# Nanobody mutations against an Alysiella filiformis acetyltransferase

The target was [ribosomal protein bS18]-alanine N-acetyltransferase from Alysiella filiformis.

Target sequence: MLHIRPATAHDLPSLAHIDQYNNPHPWQIAQFSGSLQSPHTHIWLGETQGEICTFIVWQTLFNETELHLIATAPNHRQQGFASQLINTMLAANPNNRFFLEVRQSNLAAQKLYAKHGFHIIAQRNNYYGNEHAIIMEKSC

Starting nanobody, numbered sequentially: EVQLVESGGGQVETGGSLRLSCQASGSFRRPYDMAWFRQRPGKEREFVATIDYYGTDITYGSSVKGRFTISRDNAKSTVYLQMNSLKPEDTAVYYCYARRLLKESWGQGTQVTVSS

Co-folded model of the target and the binder:
């Protein structure tokens, strides 16, 4: 059973630890702390058996919500936890348009987002990297 | 629309330093990734450095790595390029660039001239 709640400052070291294993450019405590201070940015996490194992970061401005970061600890993957956090974001922002970027090679995440109603609207080429980004949208 | 205004360009001797600034206005509350590009005389515009909104994904062009540093201050809606150990081949118009999803914006550019 996953317990989902908003993150607090006390949680940030756990989130940074999870991100180290999920992000080629991991967020440090400073980025999470800055996001907690932002009135438009929201961090929610999931716990199981007393352990923080997954989190989501999104920003909402007016009627648009952007998914900025989602991660699940390696030993807790493939249990539907990311899907539950995506549902939390969708439920918290009714009638919004949702956007995200995902690496072209990250087919698992693309399939996850498609299951939640996201569809590809564009591919963005990188001038300075070798991997393109896929931009996805979910309309209300 | 976001508008970008560069400043800090000028003339400096070889080996010197300059700090460029780019101030964003308009819809900058969105999480734009920011970059610097430059156009040297007779050349195509080329990548210099980029920094994502959160300041964790930073990349430099090979010709400037180790000499230039990109940074940002989101509270001031400003991105910076600290240029050290300048060479005559760094002479160029430097352009600030912002990107979010499919939207991109360019500054008007600021001239940097490195004299020998």
């Amino acid at each position: 059973m996953l317990h989902i709640r908003p993150a607090t400052a006390h949680d940030l070291p756990s989130l940074a630890h999870i991100d180290q294993y999920n992000n080629p450019h991991p967020w440090q405590i400073a980025q999470f702390s800055g996001s907690l201070q932002s009135p438009h940015t929201h961090i929610w996490l999931g716990e199981t058996q007393g352990e923080i194992c997954t989190f989501i970061v999104w920003q909402t401005l007016f009627n648009e919500t952007e998914l900025h970061l989602i991660a699940t600890a390696p030993n807790h993957r493939q249990q539907g936890f990311a899907s539950q956090l995506i549902n939390t974001m969708l439920a918290a922002n009714p009638n919004n348009r949702f956007f995200l970027e995902v690496r072209q090679s990250n087919l698992a995440a693309q399939k996850l987002y498609a299951k939640h109603g996201f569809h590809i609207i564009a591919q963005r080429n990188n001038y300075y990297g070798n991997e393109h980004a896929i931009i996805m949208e979910k309309s209300c | 629309e976001v508008q970008l205004v560069e400043s800090g360009g000028g003339q400096v001797e070889t080996g010197g330093s300059l700090r460029l600034s780019c101030q964003a206005s308009g819809s900058f509350r969105r999480p734009y990734d920011m970059a610097w590009f430059r156009q040297r005389p007779g050349k195509e515009r080329e990548f210099v450095a980029t920094i994502d909104y959160y300041g964790t994904d930073i990349t430099y062009g090979s010709s400037v790595k180790g000499r230039f540093t990109i940074s940002r201050d989101n509270a001031k809606s400003t991105v910076y390029l600290q240029m050290n150990s300048l060479k005559p081949e760094d002479t160029a118009v430097y352009y600030c660039y912002a990107r979010r999803l499919l939207k991109e914006s360019w500054g008007q550019g600021t001239q940097v001239t490195v004299s020998s």

All structures and binding changes described here were predicted by computation, not observed in experiments.

## 1. p.Tyr54Phe

The predicted effect of p.Tyr54Phe was much weaker binding. In the binder's CDR2, Tyr54 had rested against target Trp27 and His68, hydrogen bonding to His68 and, through its backbone, to Gln31. Phenylalanine kept the ring without the hydroxyl, but the mutant could not be placed reliably, leaving the cause uncertain. The starting nanobody remained the working design.

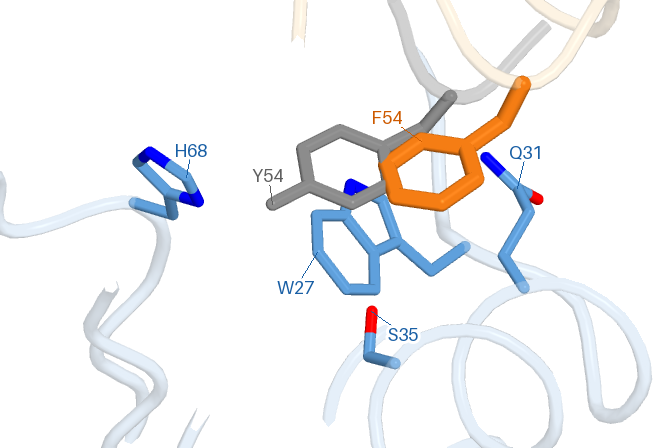
Binder p.Tyr54Phe, with the old side chain gray, the new one orange, and target Trp27, Gln31 and His68 blue. Throughout, dashed lines are the polar contacts of just the one model drawn; the text goes by what most predictions agree on, which may be fewer bonds.

## 2. p.Arg29Leu/p.Asp57Asn/p.Leu101Ile

Introducing p.Arg29Leu/p.Asp57Asn/p.Leu101Ile gave far looser modelled binding, and the mutant was dropped. In CDR1, Arg29 had grazed target Gln59 and Leu61, while CDR2 Asp57 hydrogen bonded to target His25. In CDR3, Leu101 had lain against target Phe99, Glu101 and Ile135. No dependable complex emerged, and the lost charges could not be separated from the altered branching at 101.

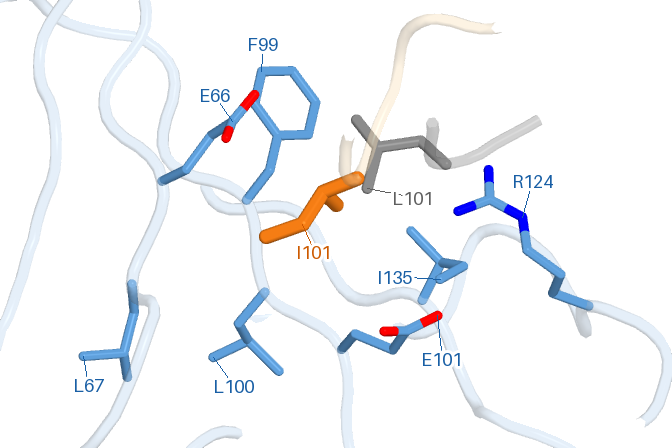
Binder p.Leu101Ile beside target Phe99, Glu101 and Ile135.

## 3. p.Thr56Leu

The model suggested that p.Thr56Leu raised affinity, and this mutant became the working design. In CDR2, Thr56 had touched target His25, Trp27 and Gln31 and hydrogen bonded to the His25 backbone. Leucine kept only the Trp27 and Gln31 contacts, where its larger nonpolar surface may have suited the tryptophan ring.

Elsewhere, binder Arg29 settled against target Leu61, and binder Arg30 gained hydrogen bonds to target Gln59. Binder Tyr54 let go of target His68, and binder Arg100 lost its salt bridge to target Glu64, so neither pairing appeared essential.

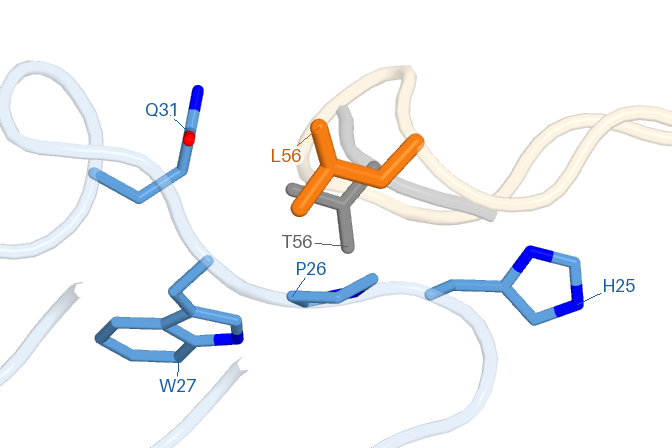
Binder p.Thr56Leu beside target His25, Trp27 and Gln31.

## 4. p.Arg30Phe

The expected effect of p.Arg30Phe was much weaker binding than the new working design, which was retained. In CDR1, Arg30 had formed salt bridges with target Glu64 and Glu66, hydrogen bonded to Gln59 and the Glu64 backbone, and leaned on Leu61. The mutant had no convincing placement, plausibly because a neutral ring could not serve this acidic patch.

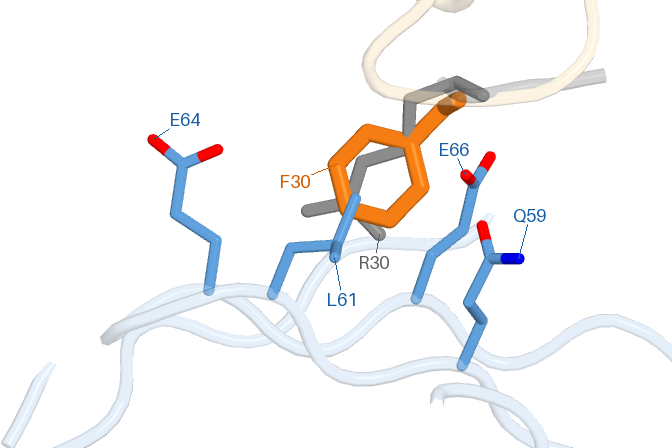
Binder p.Arg30Phe beside target Gln59, Leu61, Glu64 and Glu66.

## 5. p.Leu101Pro

With p.Leu101Pro introduced, computed binding was far looser, and the mutation was discarded. Binder Leu101 had nestled against target Glu66, Phe99 and Ile135. Proline's shorter reach and constrained backbone may have disturbed this largely hydrophobic contact, though no reliable structure was available to show it.

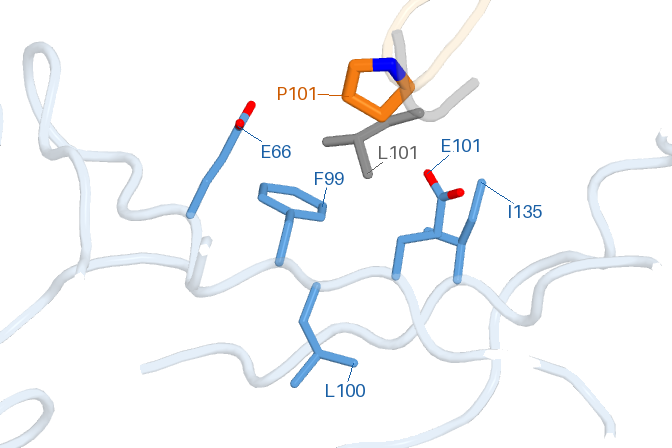
Binder p.Leu101Pro, overlaid on the earlier pose, beside target Glu66, Phe99 and Ile135.

## 6. p.Tyr54Val

According to the model, p.Tyr54Val left affinity much lower, so tyrosine stayed. In the working design, binder Tyr54 lay against target Trp27 and Gln31. Short, branched valine probably could not cover the same surface, although its position on the target was unresolved.

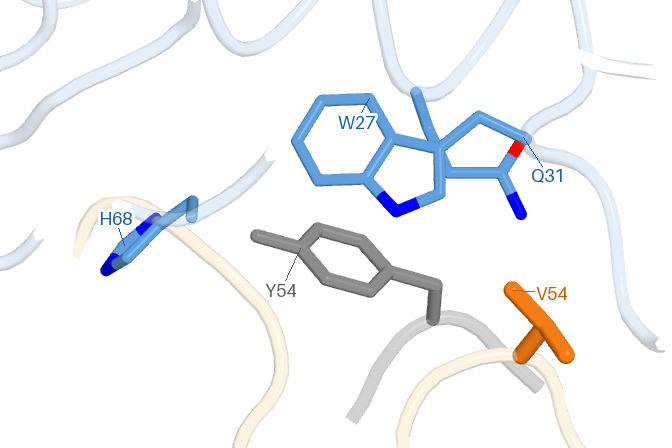
Binder p.Tyr54Val beside target Trp27, Gln31 and His68.

## 7. p.Tyr54Asn

The predicted result of p.Tyr54Asn was much weaker binding, and it too was rejected. A small amide replaced the binder ring that had met target Trp27 and Gln31, and no trustworthy arrangement was found. Taken with phenylalanine and valine, this suggested that the site preferred the whole tyrosine, ring and hydroxyl together.

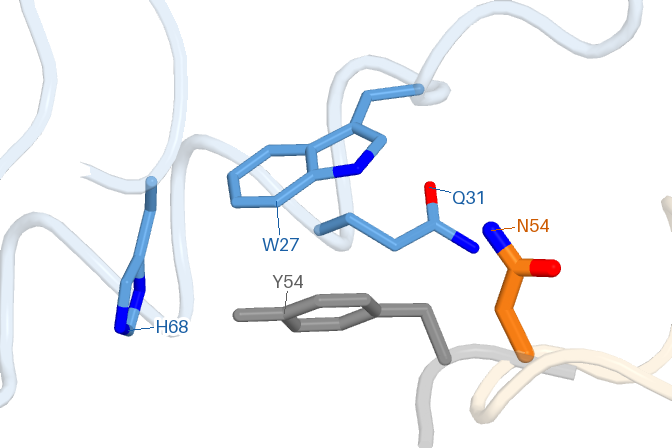
Binder p.Tyr54Asn beside target Trp27, Gln31 and His68.

## 8. p.Arg30Ile

Introducing p.Arg30Ile made modelled binding far looser, so arginine was kept. Isoleucine only brushed target Leu61, losing arginine's salt bridges and hydrogen bonds, and the backbone of binder Arg29 lost its bond to target Gln59. Binder Pro31 now met target Gln59 and binder Tyr54 bonded to target His68 again, but these gains apparently could not replace the charged network.

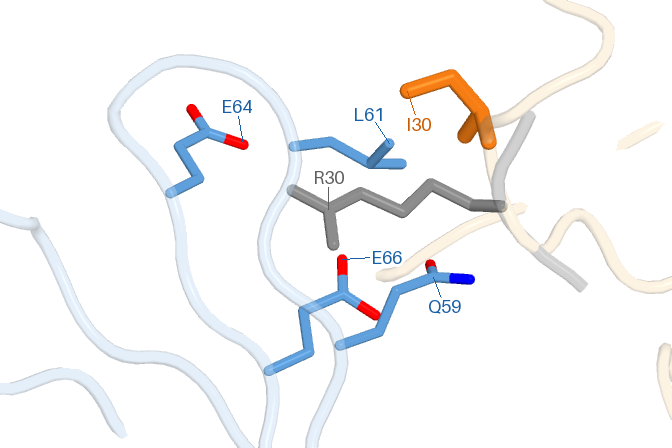
Binder p.Arg30Ile beside target Gln59, Leu61, Glu64 and Glu66.

## 9. p.Leu102Tyr

The model indicated that p.Leu102Tyr lowered affinity sharply, and the working design stood. In CDR3, Leu102 had made a nonpolar contact with target Ile135. Tyrosine may have been too bulky there, but without a credible complex this remained a guess.

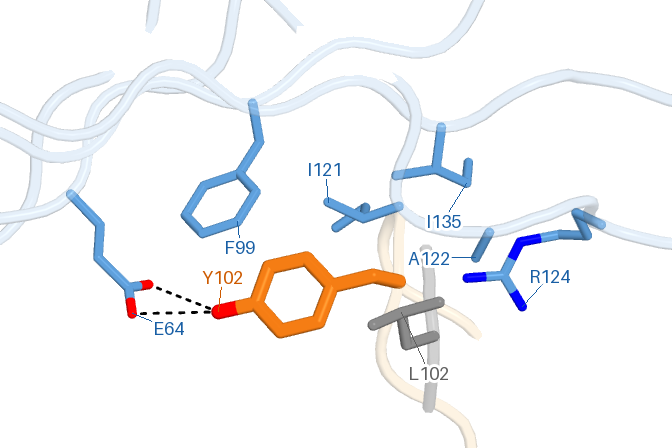
Binder p.Leu102Tyr beside target Ala122, Arg124 and Ile135.

## 10. p.Arg29Pro/p.Arg30Phe/p.Asp57Thr

The expected consequence of p.Arg29Pro/p.Arg30Phe/p.Asp57Thr was much weaker binding, and none was carried forward. Binder Arg29 had contacted target His40, Gln59 and Leu61, binder Arg30 had paired with target Glu64 and Glu66, and binder Asp57 had bonded to target His25. The mutant's placement was uncertain. Since p.Arg30Phe had been damaging alone, little could be inferred about its companions.

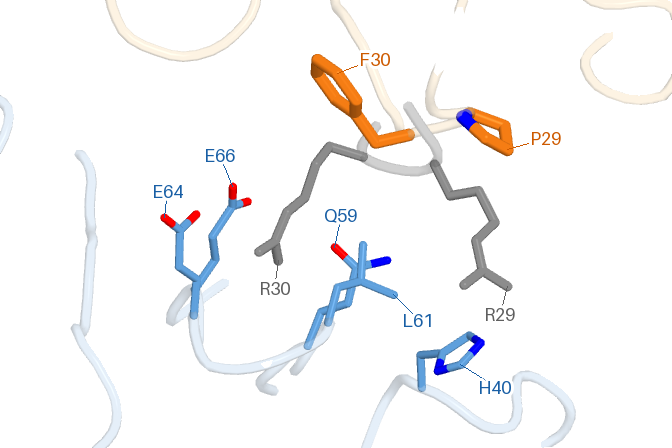
Binder p.Arg29Pro/p.Arg30Phe, overlaid on the earlier pose, beside target His40, Gln59, Leu61 and Glu64.

## 11. p.Arg100Lys/p.Leu102Ile/p.Glu104Leu

Once p.Arg100Lys/p.Leu102Ile/p.Glu104Leu was introduced into CDR3, predicted binding became far looser, and the mutant was set aside. Binder Arg100 had made a salt bridge to target Glu66 and a hydrogen bond to His68. Binder Leu102 had touched target Ile135, while binder Glu104 had no lasting partner. Lysine and isoleucine preserved charge and hydrophobicity respectively, so shape may have mattered, but no clear complex formed in the model and no mutation could be singled out.

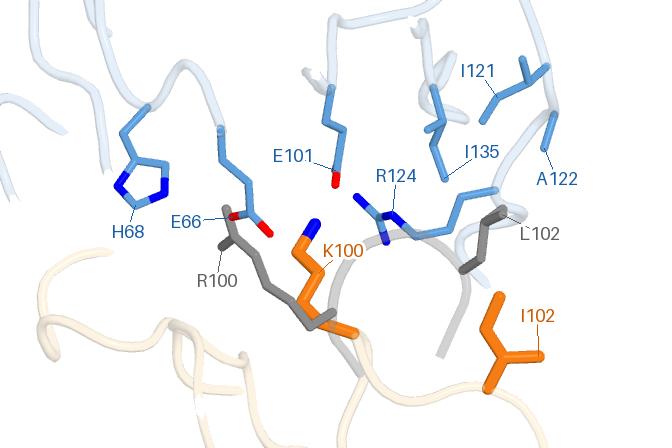
Binder p.Arg100Lys/p.Leu102Ile, overlaid on the earlier pose, beside target Glu66, His68 and Ile135.

## 12. p.Arg29Ser/p.Arg30Asn/p.Leu56Ser

The model suggested that p.Arg29Ser/p.Arg30Asn/p.Leu56Ser left affinity lower, and it was not adopted. On the binder, Ser29 had no stable contact, Asn30 reached only target Leu61, and Ser56 exchanged leucine's packing for a hydrogen bond to target Trp27.

Binder Tyr54 regained target His68, binder Arg100 traded that histidine for target Glu64, and binder Leu101 left target Ile135. Losing the Arg30 network probably contributed to the decline, though it was not isolated here.

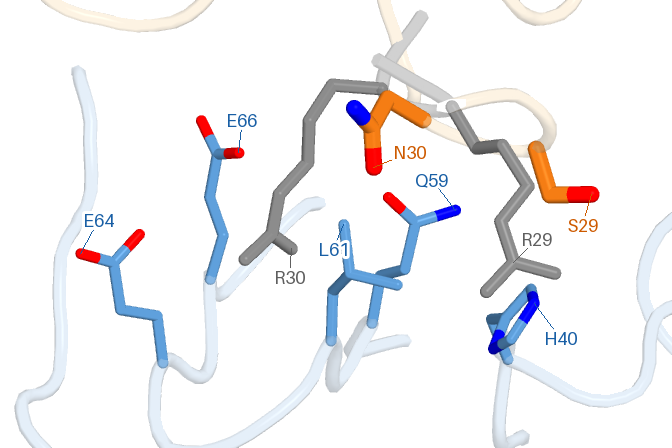
Binder p.Arg29Ser/p.Arg30Asn beside target His40, Leu61, Glu64 and Glu66.

## 13. p.Arg29Thr/p.Thr50Met/p.Thr59Gln

The predicted effect of p.Arg29Thr/p.Thr50Met/p.Thr59Gln was stronger binding, and all three joined Leu56 in the working design. Binder Thr29 preserved arginine's contacts with target His40 and Leu61 and its backbone hydrogen bond to target Gln59. In CDR2, neither threonine had held a steady contact. Met50 also had none, while the binder's new Gln59 skimmed target Tyr128 and Asn130.

Binder Phe47, Tyr97 and Arg99 all gained packing against target Tyr127. The benefit may therefore have been indirect, and it could not be assigned to one mutation.

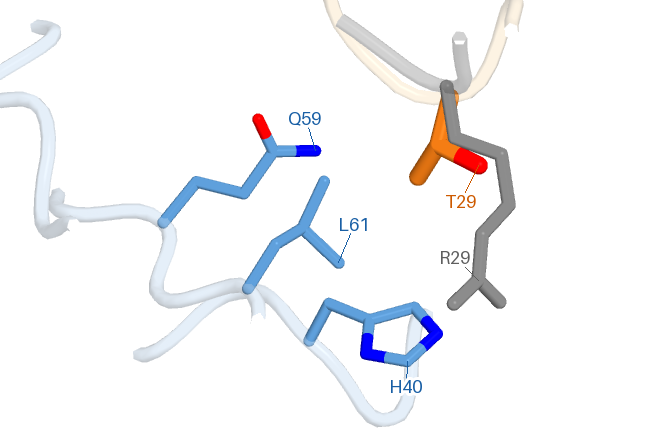
Binder p.Arg29Thr beside target His40, Gln59 and Leu61.

## 14. p.Thr29Ile/p.Asp57Glu/p.Arg99Tyr

Adding p.Thr29Ile/p.Asp57Glu/p.Arg99Tyr gave far looser computed binding, so the working design was unchanged. Binder Ile29 still met target His40 and Leu61 but lost the backbone bond to target Gln59. Binder Glu57 kept target His25 and also reached Tyr128. In CDR3, Tyr99 removed a positive charge close to target Arg124 but gave up arginine's contacts with target Tyr127 and the Asn125 backbone.

Binder Arg30 regained a salt bridge to target Glu64 while losing its hydrogen bonds. Together, the losses seemed to outweigh any relief from repulsion.

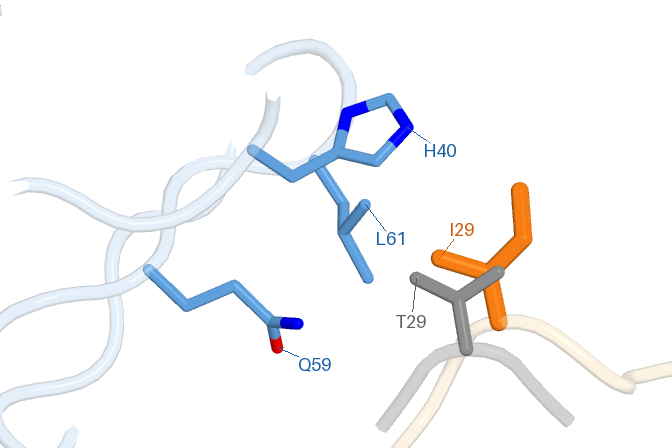
Binder p.Thr29Ile beside target His40, Gln59 and Leu61.

## 15. p.Arg30Pro/p.Leu56Thr/p.Arg99Ala

In the model, p.Arg30Pro/p.Leu56Thr/p.Arg99Ala left affinity much lower, and it was not kept. Binder Pro30 scarcely reached target Gln59, binder Thr56 held target His25 but not Trp27 or Gln31, and binder Ala99 retained only target Arg124. Binder Thr29 also lost target His40 and Gln59, and framework Phe47 lost target Tyr127. New packing of binder Met50 against target Tyr128 and a hydrogen bond from binder Asp57 to target His25 apparently fell short of compensating.

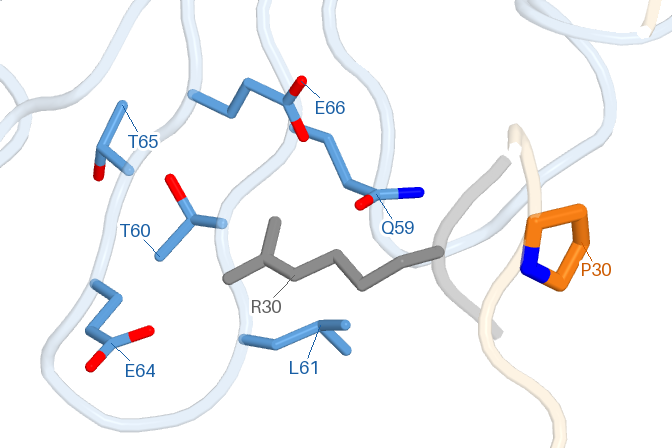
Binder p.Arg30Pro beside target Gln59, Leu61, Glu64 and Glu66.

## The final design and the target's preferences

The best design was mutant 13, which carried p.Arg29Thr/p.Thr50Met/p.Thr56Leu/p.Thr59Gln relative to the start. Its interface was confidently modelled, and its predicted binding was far better than the starting nanobody's.

Final sequence: EVQLVESGGGQVETGGSLRLSCQASGSFTRPYDMAWFRQRPGKEREFVAMIDYYGLDIQYGSSVKGRFTISRDNAKSTVYLQMNSLKPEDTAVYYCYARRLLKESWGQGTQVTVSS

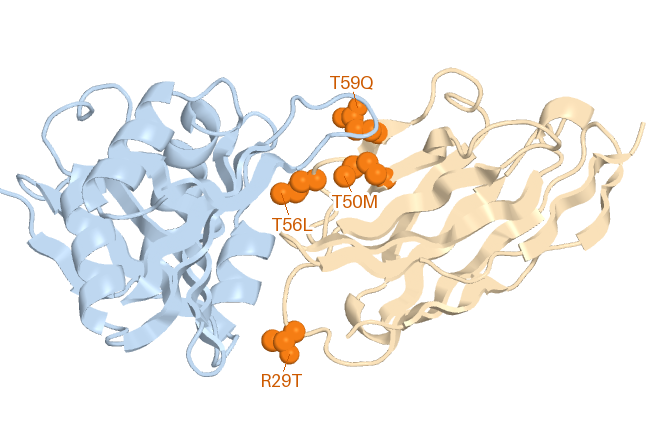
The final complex, with the target pale blue, the binder pale orange, and side chains differing from the start as orange spheres.

The predictions favored arginine at binder position 30, where it could offer charge and hydrogen bonds to target Gln59, Glu64 and Glu66. Against target Trp27 and Gln31, they favored tyrosine at binder position 54 and nonpolar leucine at 56. Leucines at binder positions 101 and 102 suited the hydrophobic surface around target Phe99 and Ile135.

Support for binder Thr29, Met50, Asp57, Gln59, Arg99 and Arg100 came only from combined mutations. The binder's aromatic Phe37, Phe47 and Tyr97 surrounded target Tyr127 but were never varied.

The predictions argued against uncharged residues at binder position 30, trimming Tyr54 even by its hydroxyl, proline at 101 and tyrosine at 102.